# Mutations in a minibinder against an Elusimicrobiota endonuclease

A helical tyrosine, with arginines close by, marks the binding site on this endonuclease from unclassified Elusimicrobiota. The designs were 92-residue minibinders. No affinities were measured, and all structures and outcomes described here were computed.

Target sequence (possibly a single domain): MNPQRLHVEYPNCNSLTPDWIVGFVDGEGCFHIGINKNDEVKSGYQVLPELTVVQHKRDIQLLYRLRTFMKCGVVRSNHGDRFCWRVRCLKNLVEIILPFFEKHPLKSKKNIEFHRFAKVVRMMEKDKHLTQEGFQKIIKIAEEMNRQEQREIRIKI

Starting binder: DEETDELLKQPVPKDPEERKKMEMKLQYNFDMRFMKLLAKIDQAEPGSKKYNKLRKKFDKALEKFIELHKKYGGKDGPPDPKLDEEVERIIQ

Initially, binder helix 2 lay against target Tyr64, Arg65 and Arg67, helix 3 covered target Ile60 and Phe83, and helix 4 reached target Arg76, Arg86 and Arg88. Each variant was compared with its parent, the best design up to that point. All mutations were in the binder.

## Y28F

Y28F left predicted affinity essentially unchanged. Tyr28, in helix 2, had grazed target Val8, whereas phenylalanine packed against target Leu6. The hydroxyl appeared dispensable, and the starting design remained the parent.

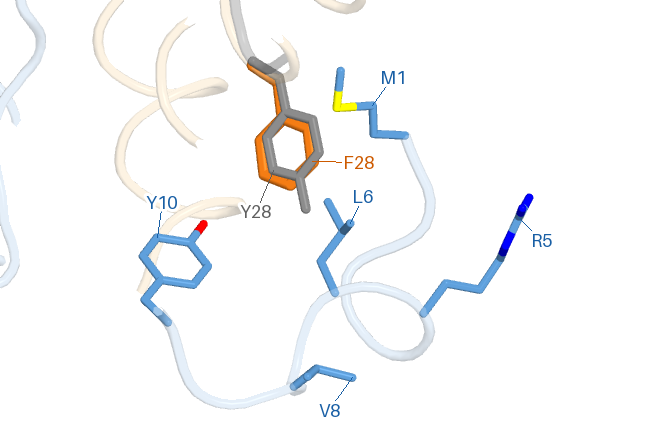
Y28F near target Leu6 and Val8, with the old side chain gray, the new one orange and target residues blue. Here and below, any dashes link polar atoms that lie close in one sampled model; the discussion ignores those that don't recur across predictions.

## E88I

Computed binding held steady with E88I, which was not kept. Glu88, in helix 4, had packed against target Gly73 and hydrogen-bonded to target Asn92. Isoleucine only brushed target Val74, and the pose shifted, suggesting that the hydrogen bond was not essential.

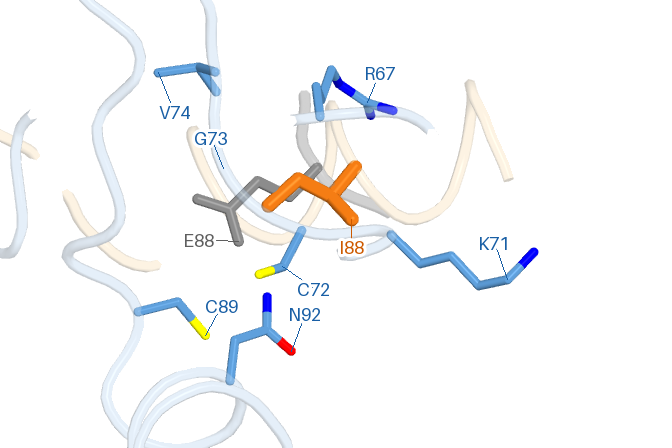
E88I with target Gly73, Val74 and Asn92.

## M35I

The M35I variant was predicted to bind more tightly and became the parent. Met35, in helix 2, had packed against target Tyr10, Pro11 and Tyr64; the shorter isoleucine made only glancing contact with target Tyr64, Arg67 and Thr68. Binder Gln27 gained a hydrogen bond to target Arg76 and binder Phe65 reached target Val75, although binder His69 lost its bond to target Ser77. The benefit may have come from better seating of the surrounding interface.

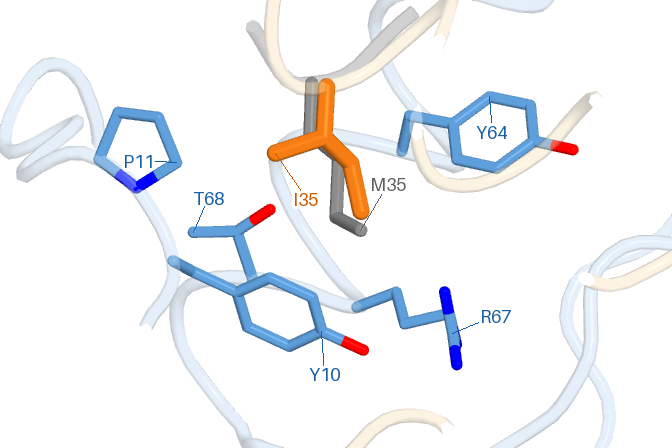
M35I with target Tyr10, Pro11, Tyr64, Arg67 and Thr68.

## L7E, M24L and E88L

Predicted affinity decreased with L7E, M24L and E88L, and the set was discarded. Position 7 stayed off the interface, while Leu24 just reached target Arg76. Leu88 packed against target Val74 but lacked glutamate's hydrogen bonds to target Gly73 and Asn92. The pose shifted, breaking the salt bridges from binder Glu23 and Asp31 to target Arg76 and Arg67, respectively. Since E88I had been tolerated, removal of the glutamate was not an obvious cause.

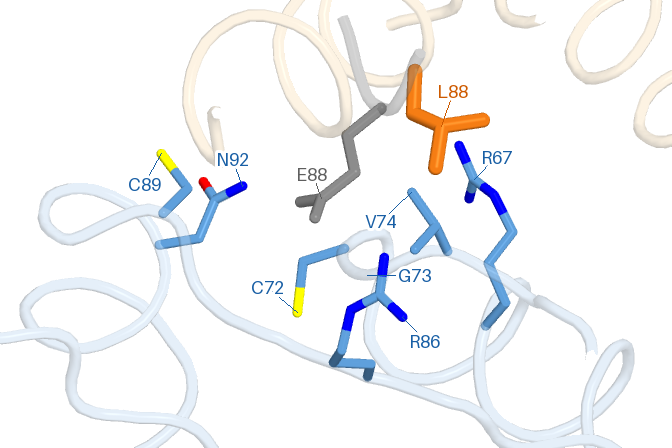
E88L with target Gly73, Val74 and Asn92.

## A61V

A61V made no appreciable difference to computed binding and was not retained. Neither side chain at this helix 3 position touched the target consistently, so the added bulk presumably had little to act on.

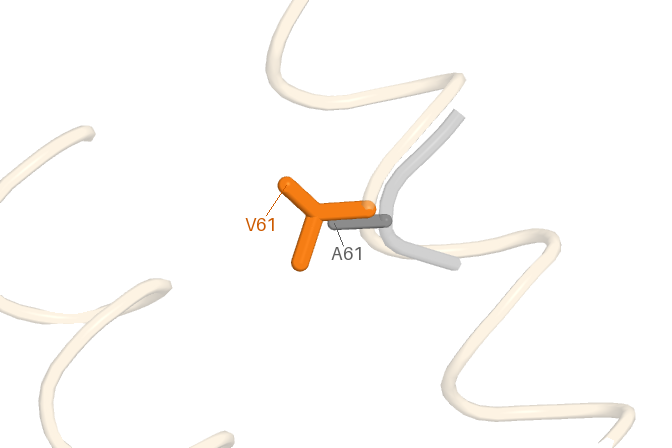
A61V, with no target residue close enough to be drawn.

## L62I, K75R and I91M

Combining L62I, K75R and I91M gave about the same predicted affinity, and the parent stood. Leu62, in helix 3, had contacted target Lys57, Ile60 and Phe83; isoleucine kept only Ile60. Loop residue Arg75 skimmed target Ser77 and His79, and Met91 preserved packing against target Arg67. Binder Asp31 lost its salt bridge without an evident net cost.

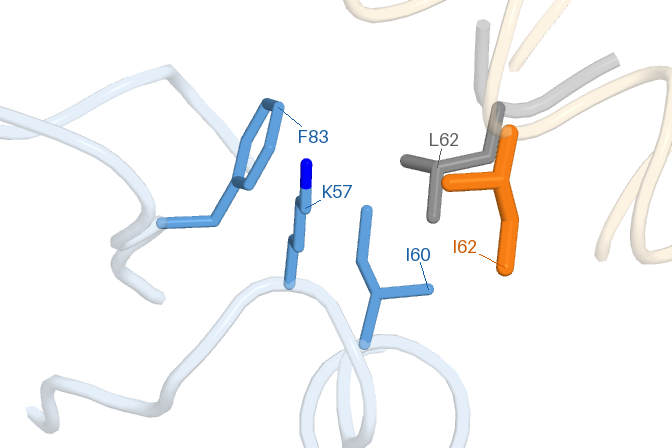
L62I with target Lys57, Ile60 and Phe83.

## K50E, L68F and L83S

With K50E, L68F and L83S, computed binding went up, and all three were carried forward. None of these binder positions had steadily contacted the target, and afterwards only Phe68 grazed target Arg76. The pose shifted, however, and the binder's loop formed backbone hydrogen bonds from Gly74 to target Arg76 and from Lys75 and Asp76 to target Arg86, while helix 4 gave up some contacts. Better placement of the loop may explain the gain, but no single mutation could be credited.

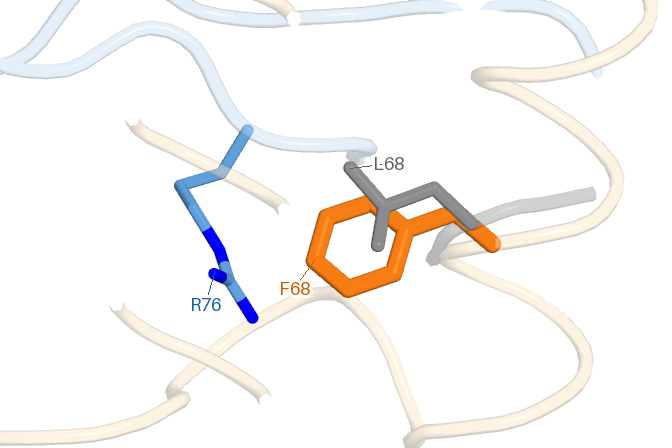
L68F beside target Arg76.

## D31Y, I66A and D80Q

The variant carrying D31Y, I66A and D80Q was predicted to bind far worse and was dropped. No reliable pose emerged. In the parent, Asp31 had hydrogen-bonded to target Tyr64 and paired with target Arg67, Ile66 had packed against target Phe83, and Asp80 had paired with target Arg86. Removing acidic partners of arginines together with hydrophobic bulk probably undermined several parts of the interface at once.

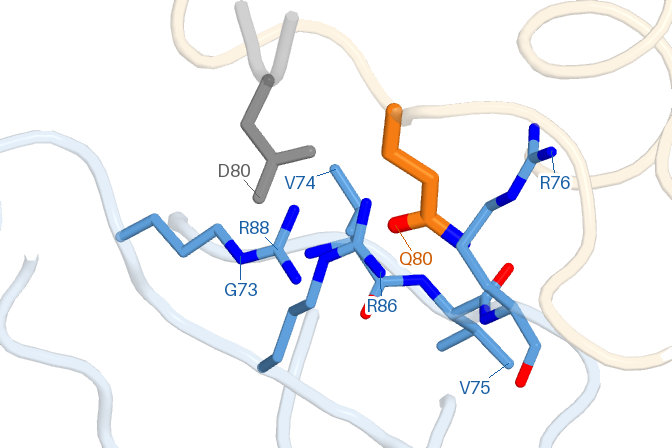
D80Q laid onto the parent's pose, with target Val74, Arg86 and Arg88.

## L38D, F65L and K82R

L38D, F65L and K82R together lowered predicted affinity and were not kept. Asp38 added a hydrogen bond to target Gln61 and a salt bridge to target Arg65, where leucine had simply packed. However, Leu65 lost phenylalanine's contact with target Ile60, Arg82 brought positive charge close to target Lys91, and binder Asp31 lost its hydrogen bond to target Tyr64. These costs may have outweighed the new polar contacts.

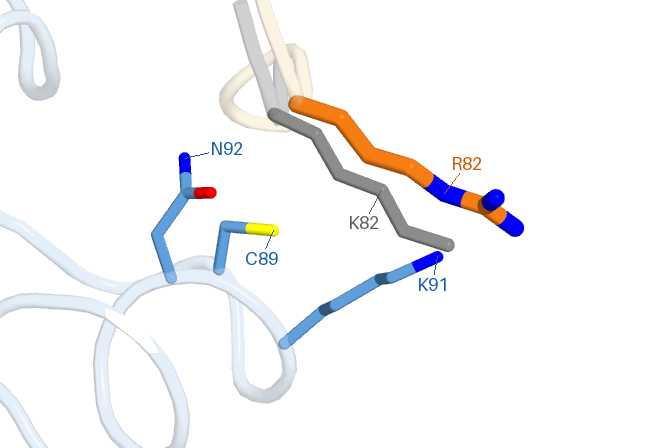
K82R with target Cys89, Lys91 and Asn92, the parent laid onto the new pose.

## G73F

G73F alone was predicted to weaken binding, so glycine stayed. This loop residue had lightly touched target Arg76, whereas phenylalanine found no steady contact. The pose shifted, and binder Glu23, Gln27 and Gly74 lost their polar contacts with that arginine, although binder His69 gained hydrogen bonds to target Ser77. The loop may need glycine's small size or backbone freedom.

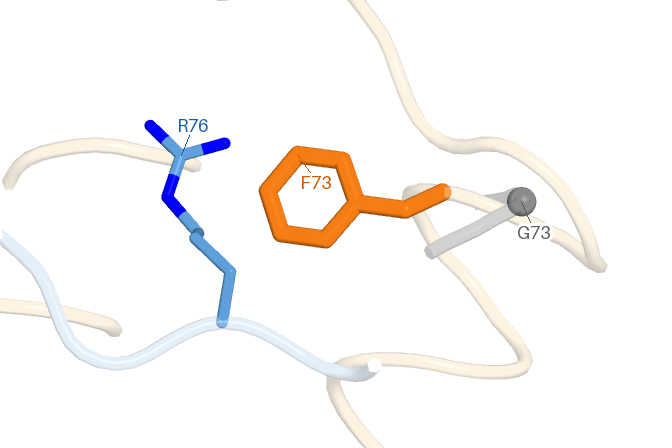
G73F beside target Arg76.

## L38F, L62F and K75F

Computed binding went down with L38F, L62F and K75F, and the parent was retained. Phe38 exchanged leucine's contact with target Arg65 for target Tyr64, Phe62 kept leucine's partners, and Phe75 added packing against target Cys84 and Arg86. Meanwhile, binder Phe58 and Phe65 lost contact with target Gln61 and Ile60, respectively. The larger rings may have disturbed existing packing.

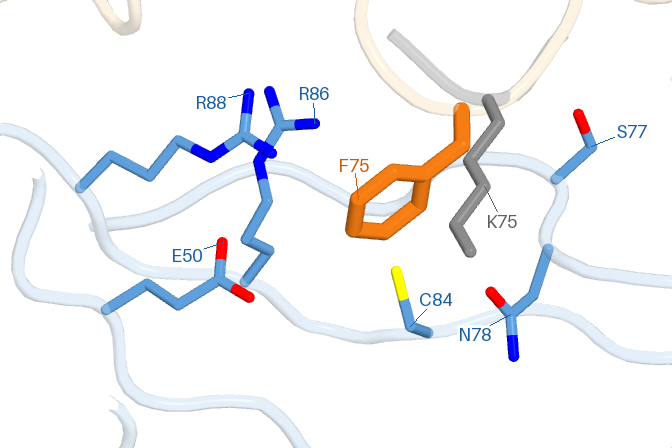
K75F with target Cys84, Arg86 and Arg88.

## M32L, D76Y and K82I

A large fall in predicted affinity followed M32L, D76Y and K82I, which were discarded. Position 32 lost its faint contact with target Arg67. Tyr76 lacked aspartate's salt bridge to target Arg88 and backbone bond to target Arg86, while position 82 moved from target Cys89 and Asn92 to target Arg67. The backbone bonds of binder Gly74 and Lys75 also disappeared, suggesting that the loop had been displaced as a whole.

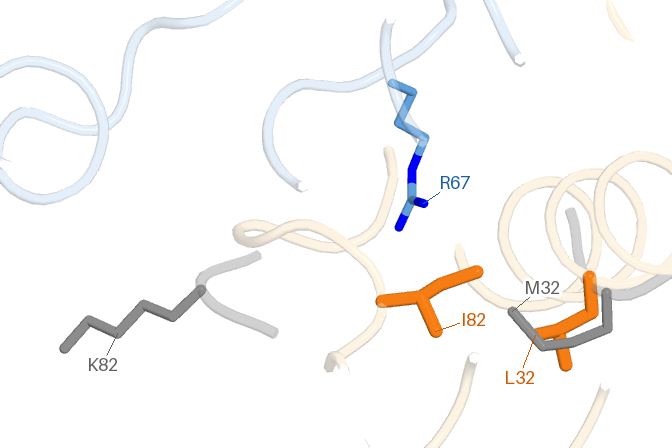
K82I and M32L with target Arg67, the parent laid onto the new pose.

## F34Q, E45M and S48G

The F34Q, E45M and S48G variant was predicted to bind more weakly and was set aside. Loop positions 45 and 48 had no steady target contact before or after. Gln34 still packed against target Tyr64, but binder Asp31 lost its hydrogen bond to that tyrosine. An aromatic ring at position 34 may support this arrangement better, though the mutation was not tested alone.

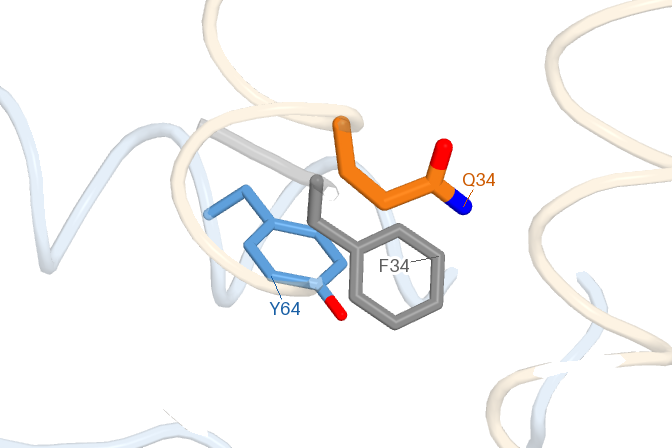
F34Q beside target Tyr64.

## E45D

Predicted affinity was much the same after E45D, which was not adopted. Shortening this loop side chain preserved its charge, and neither form engaged the target steadily.

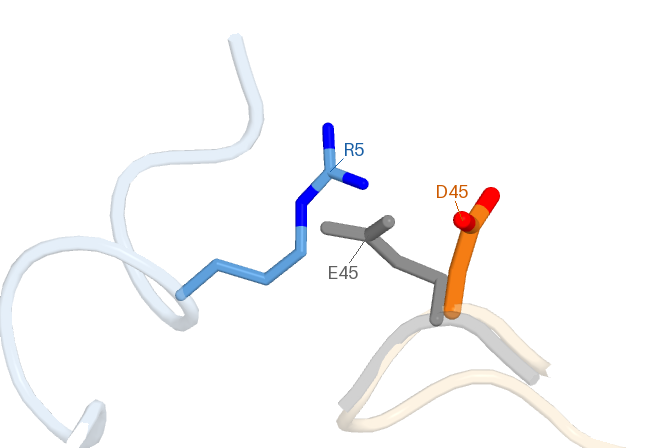
E45D with target Arg5.

## Q27Y, D42E and L62M

Q27Y, D42E and L62M yielded a variant predicted to bind worse, leaving the parent in place. Tyr27 packed against target Arg76, replacing glutamine's hydrogen bonds to that residue and to the target Val75 backbone. Binder Glu23 and Gly74 also let go of the arginine. Glu42 kept the salt bridge to target Arg65 and reached target Asn12 and Cys13, while Met62 lost target Lys57. The contacts did not single out a cause.

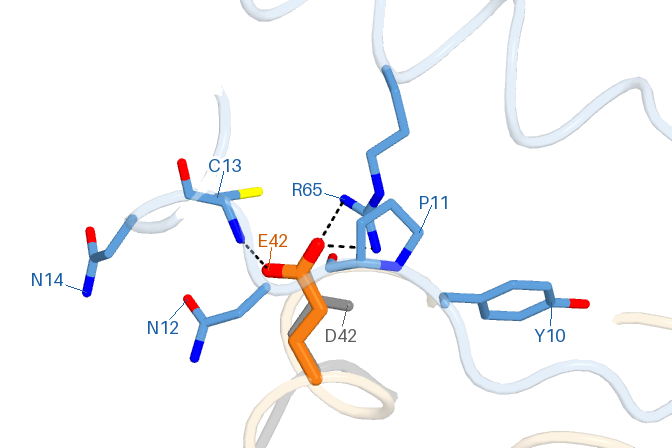
D42E with target Asn12, Cys13 and Arg65.

## E45Q

E45Q had no clear effect on computed binding and was not kept. Glutamine, like glutamate, made no lasting target contact, so charge at this position seemed unimportant.

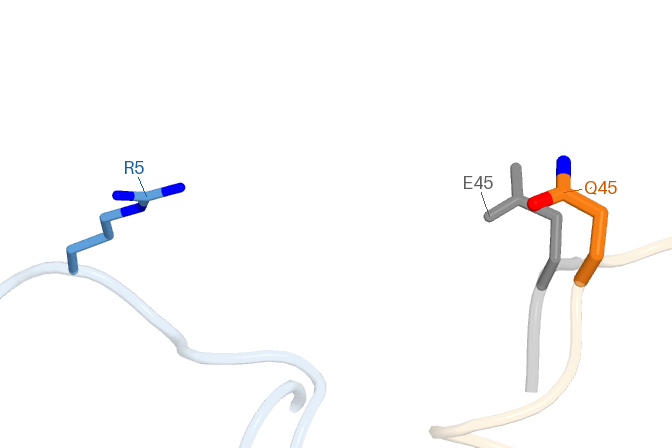
E45Q with target Arg5.

## Q27Y, D76Q and K82E

With Q27Y, D76Q and K82E, predicted affinity stayed level, and the parent was unchanged. Tyr27 again packed against target Arg76, which again lost its bonds to binder Glu23 and Gly74 as the pose shifted. Gln76 gave up aspartate's contacts with target Arg86 and Arg88, while Glu82 retained those with target Cys89 and Asn92. A negative charge near target Lys91 might have compensated. Evidently, neither Tyr27 nor loss of Asp76 was necessarily costly.

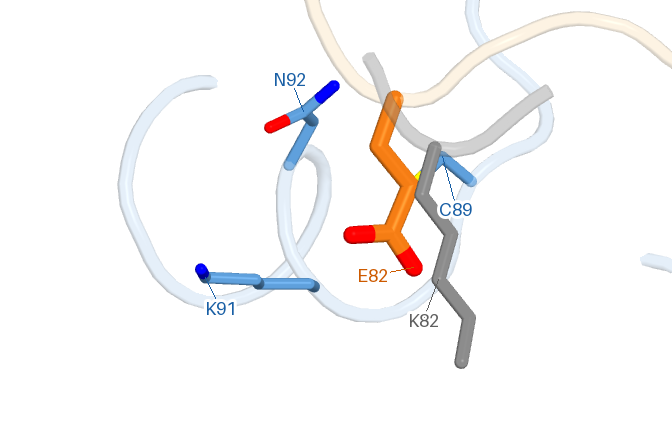
K82E with target Cys89, Lys91 and Asn92.

## The final design and what the target favors

The best design carried M35I, K50E, L68F and L83S. It was predicted to bind far better than the starting binder, with a confidently modelled interface.

Final sequence: DEETDELLKQPVPKDPEERKKMEMKLQYNFDMRFIKLLAKIDQAEPGSKEYNKLRKKFDKALEKFIEFHKKYGGKDGPPDPKSDEEVERIIQ

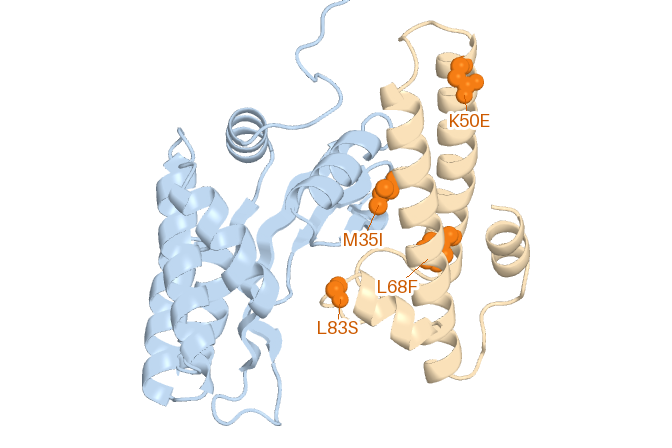
The final complex, with the target pale blue, the binder pale orange and the side chains that differ from the start as orange spheres.

The predictions favored a hydrophobic core bordered by acidic partners for the target's arginines. Binder Phe34 and Leu38 packed against target Tyr64 and Gln61, respectively, while binder Phe58, Leu62, Phe65 and Ile66 covered the patch formed by target Ile60 and Phe83. Isoleucine was preferred to methionine at binder position 35. The salt bridges joined binder Asp31 and Asp84 to target Arg67, binder Asp42 to target Arg65, binder Glu23 to target Arg76, binder Asp80 to target Arg86, and binder Asp76 to target Arg88. Some could be lost without a net predicted penalty.

The predictions also favored keeping binder Gly73, ahead of the loop segment whose backbone bonded to target Arg76 and Arg86, and preserving the hydrogen bond from binder Asp31 to target Tyr64. They argued against a bulky ring at position 73 and, less firmly because those mutations came in sets, against crowding the core with extra aromatics, trimming its hydrophobic side chains or removing several acidic partners at once.